# Mutating a nanobody against a Streptomyces winged helix-turn-helix regulator

The starting design was a 119-residue nanobody set against a winged helix-turn-helix transcriptional regulator from an unclassified Streptomyces, possibly just one domain of that protein.

Target sequence: MASRRGQETNVCGVTAAISVIDGKWKTSLLWLLESGPQRPGELRRRLPGISEKVLTQALREMTEDDLVHREAHDVLPPKTVYSLTDAGRELSALLGPLSDWGHRRLDRLAEARTAS

Starting nanobody: QVQLVESGGGLVQAGGSLRLSCAASGYTDDIYYVGWYRQAPGKERELVAGIFWDGSSTYYADSVKGRFTISRDNAKNTVYLQMNSLKPEDTAVYYCAANTGPDIWRRYWGQGTQVTVSS

Modelled complex:
């Protein structure tokens, strides 16, 4: 886990960027957090199929990569919220054009299936 | 397939107010979040305010906090941006965007509406 994240030397900027959004959930988490600080329960409700353990681990990794900021409020009742860092917001914005490219590819694949 | 139509832009004097509307139509069941973005000439498009589709939470950029208010009318599938105490630096094209998920993670954009604040 940590060696994949902290020790790999990347000579390609794209590979470095992909390495911090790997796995099933991190791109969705970036986009959910664009709406502002979210509690873990709010995030989990929006990600059907994610376990609490997987969500906690994804958020920890994203915090270690400086994409999200974890804030524990020492109030009653106690609460923890996650929010995007500046780096996280920058990366989230760059995912827009990448998503557009991906959707064009999905459209081409759907056309190939119906063109028989 | 979501369509977004913005309205409410225009010319206003500094200190004035405008209310932008973003009407969503089409398959809206997968929308979880709507954001208002703005883009001034020569600058990157930036998120100004956002709201979860269920109204549970909102976001404001620091530059507009206290002056702008985002809200939603569930019956009309419409999101509003109330902009008060407008400044010349708020001049931009304002775009509404709807984010969908978890069925299909995609962002849909409106055509944009111009806001011009004169001094």
């Amino acid at each position: 886990m940590a060696s994949r994240r902290g020790q790999e030397t990347n000579v390609c900027g794209v590979t470095a960027a992909i390495s911090v959004i790997d796995g099933k959930w991190k791109t969705s988490l970036l986009w959910l957090l664009e709406s502002g600080p979210q509690r873990p329960g709010e995030l989990r409700r929006r990600l059907p199929g994610i376990s609490e353990k997987v969500l906690t681990q994804a958020l920890r990794e994203m915090t270690e990569d400086d994409l999200v900021h974890r804030e524990a409020h020492d109030v009653l009742p106690p609460k923890t919220v996650y929010s995007l860092t500046d780096a996280g917001r920058e990366l989230s914005a760059l995912l827009g054009p990448l998503s557009d490219w991906g959707h064009r590819r999905l459209d081409r694949l759907a056309e190939a299936r119906t063109a028989s | 397939q979501v369509q977004l139509v913005e309205s409410g832009g225009g010319l206003v004097q500094a200190g004035g107010s405008l209310r932008l509307s973003c009407a969503a139509s089409g398959y809206t069941d997968d929308i979880y979040y709507v954001g208002w973005y703005r883009q001034a000439p020569g600058k990157e498009r930036e998120l100004v305010a956002g709201i979860f589709w269920d109204g549970s939470s909102t976001y404001y950029a620091d530059s507009v906090k206290g002056r702008f208010t985002i809200s939603r009318d569930n019956a009309k599938n419409t999101v509003y941006l109330q902009m008060n105490s407008l400044k010349p630096e708020d001049t931009a094209v304002y775009y509404c965007a709807a984010n969908t998920g978890p069925d299909i993670w995609r962002r849909y954009w409106g055509q944009g509406t111009q806001v011009t604040v004169s001094s």

Residues are numbered sequentially along each chain, not by an antibody scheme. All structures and effects on binding were computed predictions, not measurements.

The nanobody's CDR3 lay along the target helix bearing Trp31, Leu32 and Glu34, and reached across to His103. CDR1 touched the same helix, while CDR2 faced the target's Arg45, Arg46 and the loop after Ser35. Each step mutated the parent sequence, meaning the best design so far.

## The aromatic contacts and the arginine pair

The first step combined F52Y and W105Y. Phe52 in CDR2 had rested against the target's Leu32, Gln38 and Arg46, and Trp105 in CDR3 against Ser28, Leu32 and Leu47. The pair weakened predicted binding. Tyr52 added hydrogen bonds, but Tyr105 kept only a backbone bond to the target's His103. Lost nonpolar contact may have been responsible, although neither mutation was tested alone.

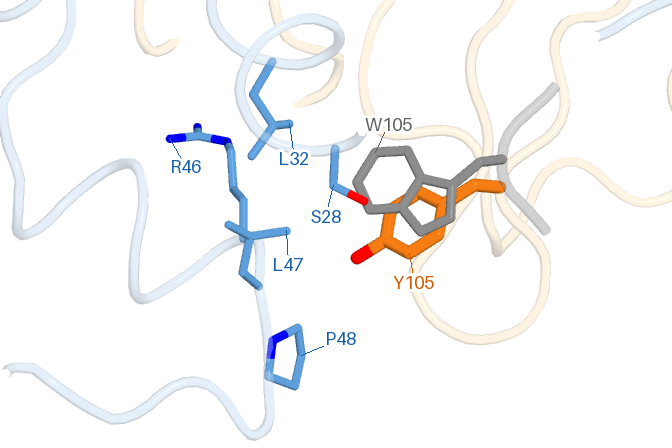
W105Y near target Ser28, Leu32 and Leu47, with the old side chain gray, the new one orange and target residues blue. Dashes in these pictures mark polar contacts in a single prediction; some don't hold up in repeat predictions, and the text doesn't count them.

D54S replaced a CDR2 aspartate that formed salt bridges with the target's Arg45 and Arg46. Set against the parent, this variant was a much weaker binder in the model. It could not be placed reliably, suggesting that the negative charge helped anchor the nanobody.

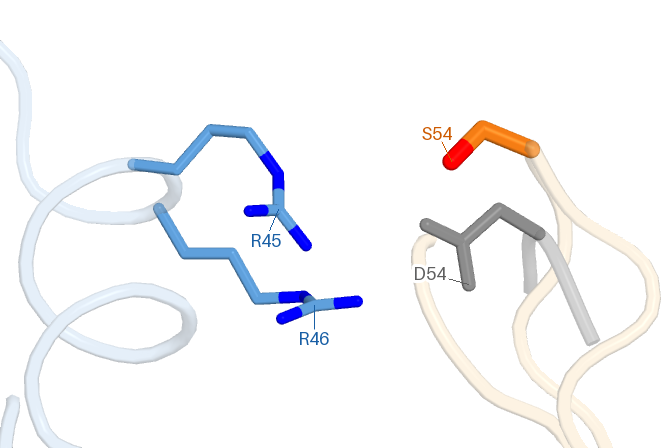
D54S with target Arg45 and Arg46.

Y32V and F52W together altered two rings that touched the target's Leu32. Given both, the nanobody seemed likely to bind no differently. Val32 met the target's Trp31, and Trp52 spread across Trp31, Leu32, Ser35 and Arg46, but Asp54 lost its bridge to Arg46. Gains and losses may have cancelled, and the starting design remained the parent.

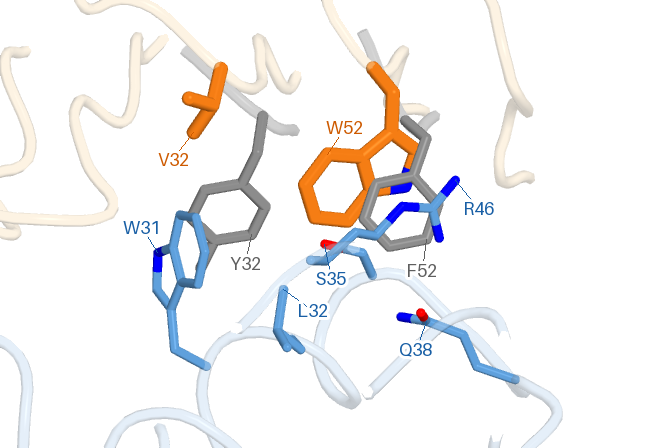
F52W and Y32V with target Trp31, Leu32, Ser35 and Arg46.

## CDR3 along the Trp31 helix

N99K changed an asparagine that only grazed the target's Trp31 and Glu34. Per the model, it probably enhanced recognition. The pose shifted, and Lys99 lay against Trp31, hydrogen-bonded to that residue's backbone and to Ser35, and formed a salt bridge with Glu34. A long chain with a positive tip apparently suited an aromatic ring beside an acid. N99K entered the parent sequence.

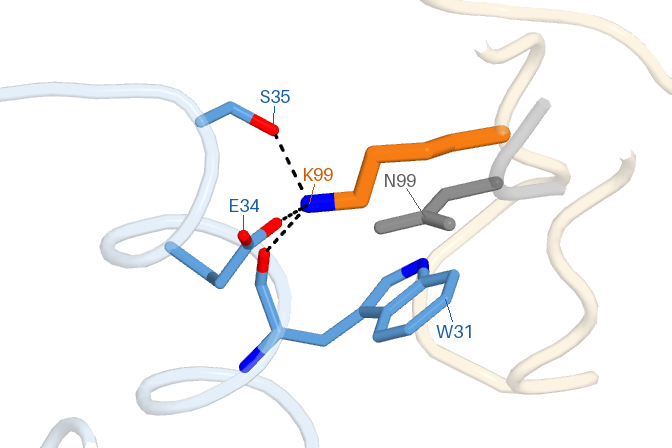
N99K with target Trp31, Glu34 and Ser35.

K99Q exchanged that lysine, with its links to all three target residues, for a neutral amide. Predicted affinity decreased. Gln99 preserved the Trp31 contacts but lost Glu34 and Ser35, implying that the charged tip mattered.

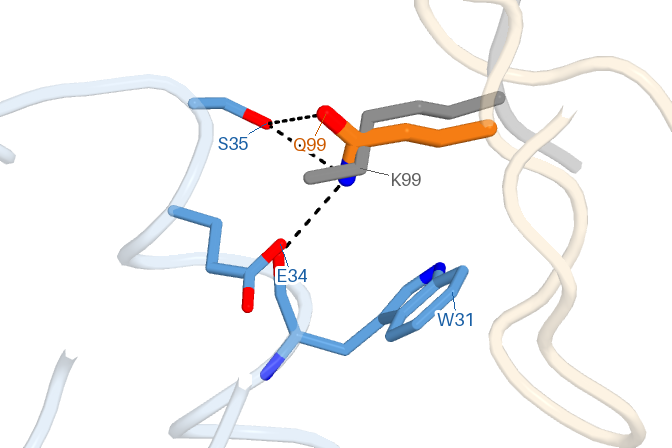
K99Q with target Trp31, Glu34 and Ser35.

P102I replaced a proline nestled among the target's Ser28, Trp31, Leu32 and Leu47. It left modelled binding about unchanged. Ile102 touched only Leu32, while the binder's Tyr32 gained a possibly compensating hydrogen bond to Trp31. The parent kept proline.

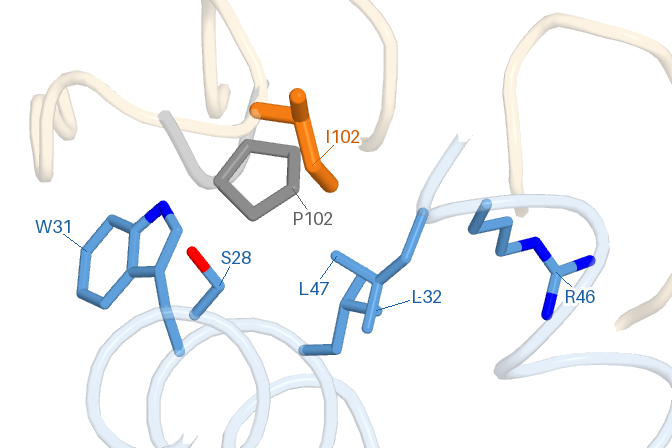
P102I with target Ser28, Trp31, Leu32 and Leu47.

P102Q put a polar residue in place of the same nestled proline. This variant was predicted to bind about as well as the parent and was not adopted. Gln102 found no lasting partner, though the binder's Arg106 gained a hydrogen bond to the target's His103. Proline's many contacts were apparently dispensable.

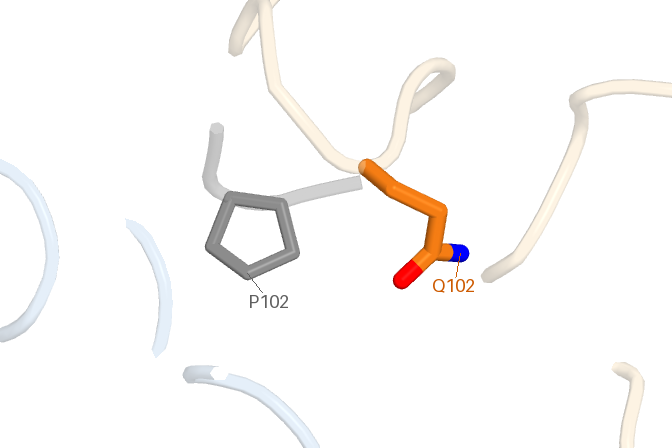
P102Q, with the old binder laid onto the new pose and no target residue close enough to draw.

The next step paired K99N, at the lysine bridging to the target's Glu34, with I104Y, at a residue whose backbone bonded to the target's His103. With these mutations, the nanobody was expected to bind worse. Neither new residue held a steady contact. Undoing N99K could explain the decline, so the effect of Tyr104 remained unclear.

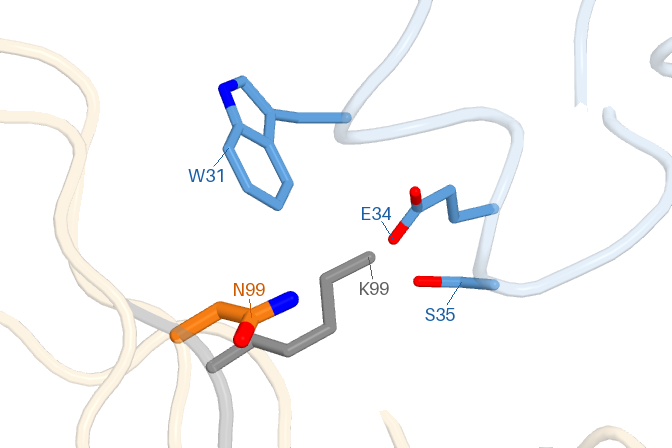
K99N with target Trp31, Glu34 and Ser35.

T100G removed the side chain of a threonine whose backbone hydrogen-bonded to the target's Trp31. The model indicated that this probably improved recognition. Gly100 kept the bond, and the binder's Tyr32 lost touch with Leu32, so the contacts did not explain the gain. Shedding a branched side chain may have eased the loop's fit. T100G was carried forward.

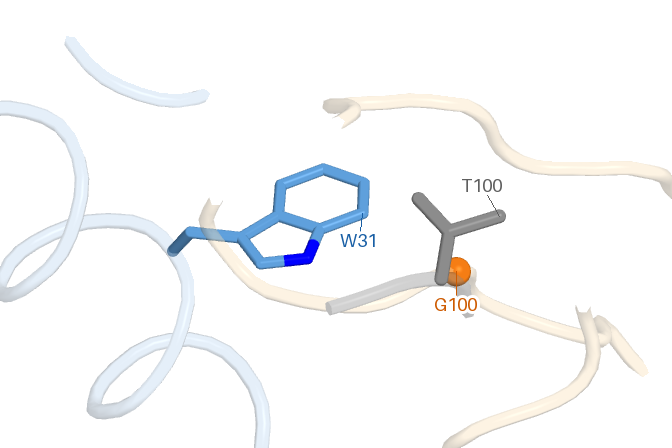
T100G with target Trp31.

K99H placed a ring where lysine had engaged the target's Trp31, Glu34 and Ser35. Computed affinity fell sharply. His99 still leaned on Trp31 but made none of the polar bonds, probably because histidine is shorter and mostly uncharged.

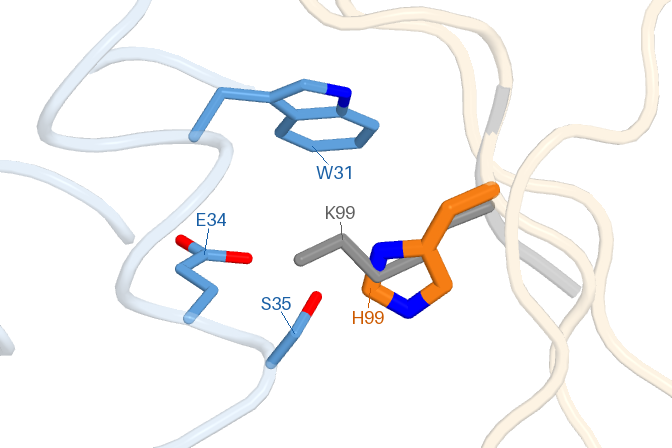
K99H with target Trp31, Glu34 and Ser35.

## Around Ser35, Arg46 and the interface rim

S56R replaced a CDR2 serine that hydrogen-bonded to the target's Arg46. Predicted binding stayed about the same, and the parent was retained. Arg56 sat near the like-charged Arg45, and CDR3 lost backbone bonds to the target. New contacts from the binder's Tyr32 and Phe52 may have offset these costs.

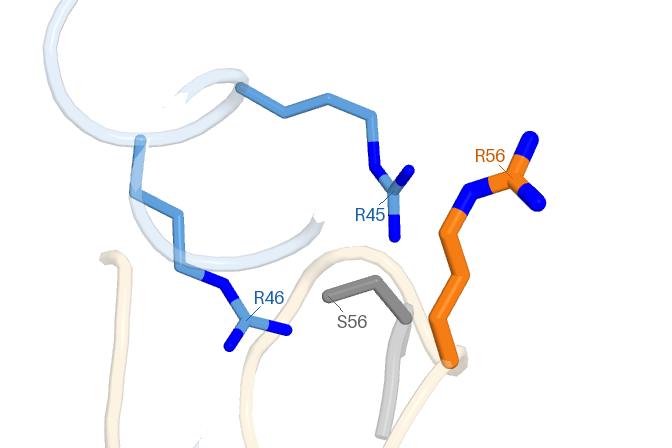
S56R with target Arg45 and Arg46.

Y33L changed a CDR1 tyrosine that lay against the target's Ser35 and hydrogen-bonded to its backbone. The variant was modelled as a weaker binder than the parent. Leu33 still touched Ser35 but had no hydroxyl, so the missing bond was a plausible cause.

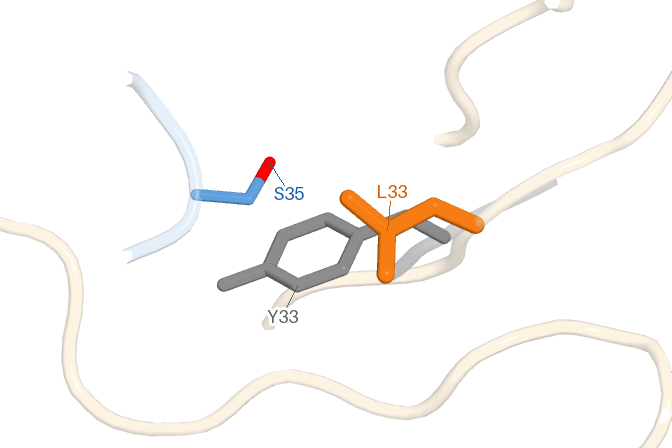
Y33L with target Ser35.

S57G and G100S were made together. Ser57 had hydrogen-bonded to the target's Arg46, and the Gly100 backbone to Trp31. Given this pair, the nanobody was predicted to bind better, and both joined the parent sequence. Gly57 only brushed Arg46, while Ser100 preserved the backbone bond. The contacts offered no explanation, and neither mutation could be credited alone.

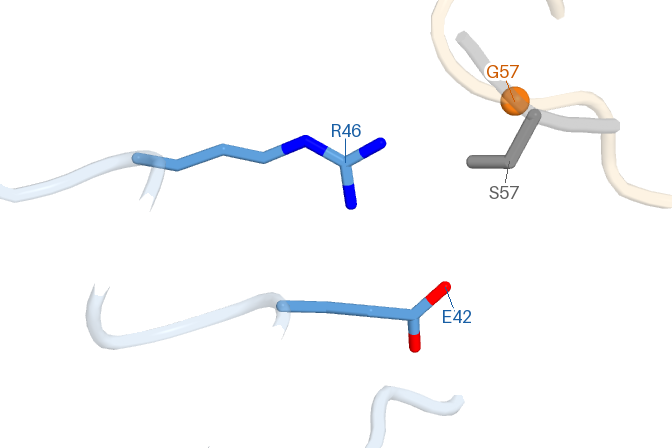
S57G with target Glu42 and Arg46.

F52L removed the ring that now rested on the target's Arg46. According to the model, it probably impaired recognition severely. Leu52 touched Ser35 instead, and the binder's Tyr33 and Lys99 lost their hydrogen bonds to that serine. A flat aromatic face against arginine may have held the neighbouring contacts in register.

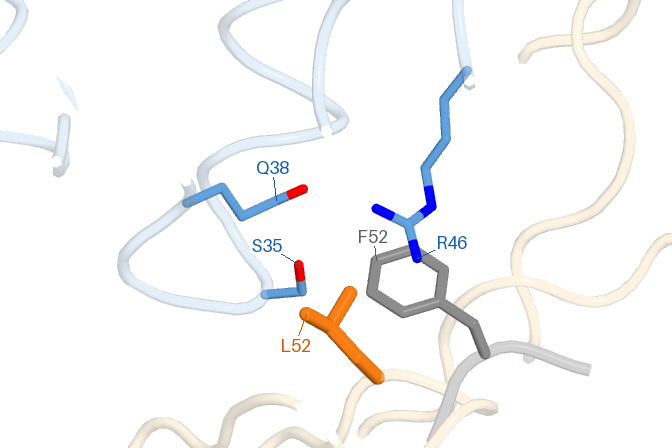
F52L with target Ser35, Gln38 and Arg46.

Y33H substituted a smaller polar ring for the tyrosine bonded to the target's Ser35 backbone. Predicted affinity dropped. His33 touched and hydrogen-bonded to Ser35, but no longer through the serine's backbone. Together with Y33L, this suggested that tyrosine's reach to the backbone was what counted.

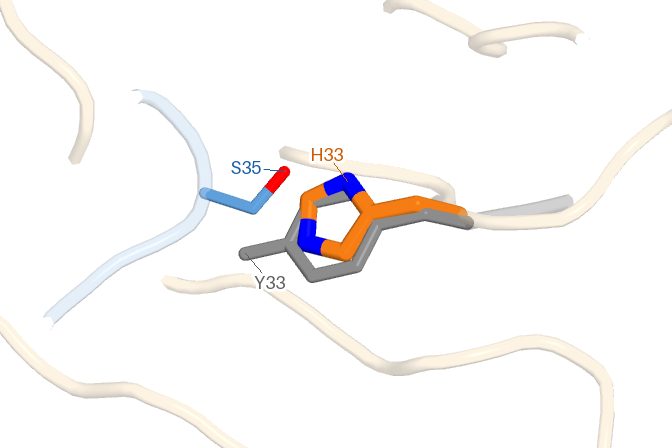
Y33H with target Ser35.

I31D altered a CDR1 isoleucine with no persistent target contact. It greatly weakened predicted binding. Asp31 made no steady contact either, leaving the result unexplained by the interface. The charge may have disturbed the loop's shape.

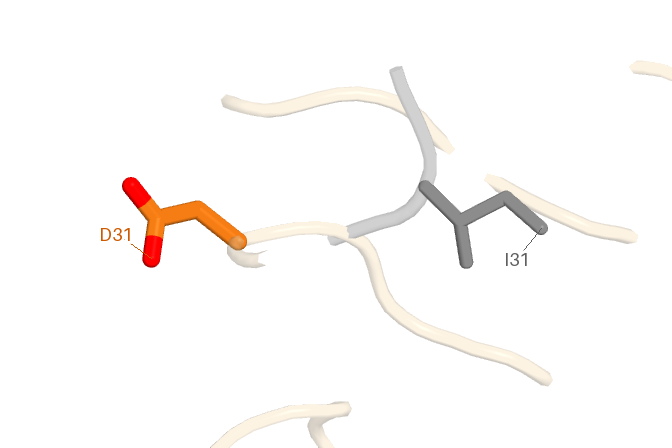
I31D, with the old binder laid onto the new pose and no target residue close enough to draw.

## What the target asks of a binder

The best design carried S57G, N99K and T100S. It was predicted to bind far better than the starting design, with a confidently modelled interface.

Final nanobody: QVQLVESGGGLVQAGGSLRLSCAASGYTDDIYYVGWYRQAPGKERELVAGIFWDGSGTYYADSVKGRFTISRDNAKNTVYLQMNSLKPEDTAVYYCAAKSGPDIWRRYWGQGTQVTVSS

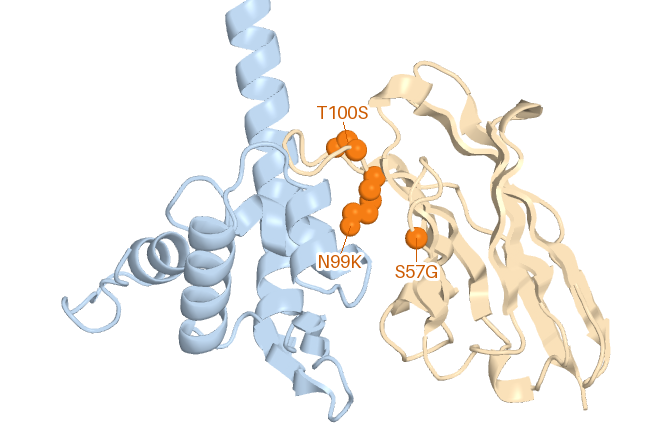
The final complex, with the target pale blue, the binder pale orange and side chains that differ from the start as orange spheres.

The predictions favored a long, positive side chain at binder position 99, where lysine engaged the target's Trp31, Glu34 and Ser35 and outperformed asparagine, glutamine and histidine. They also favored tyrosine at 33 to reach the Ser35 backbone, an aromatic ring at 52 against Arg46, and a small residue at 100, where the backbone did the bonding. Binder positions 56 and 102 tolerated the substitutions tried.

In the final model, the binder's Trp105 lay between the target's Trp31 helix and Ser92, Leu95 and Ser99, while Arg107 supplied another positive charge for Glu34. Both looked worth keeping, though neither was tested alone. Asp54 mattered in the starting pose, but its salt bridges were absent from the final contacts.

The predictions argued most strongly against histidine at 99, leucine at 52, serine at 54 in the starting design, and aspartate at 31, a position that mattered without steadily touching the target.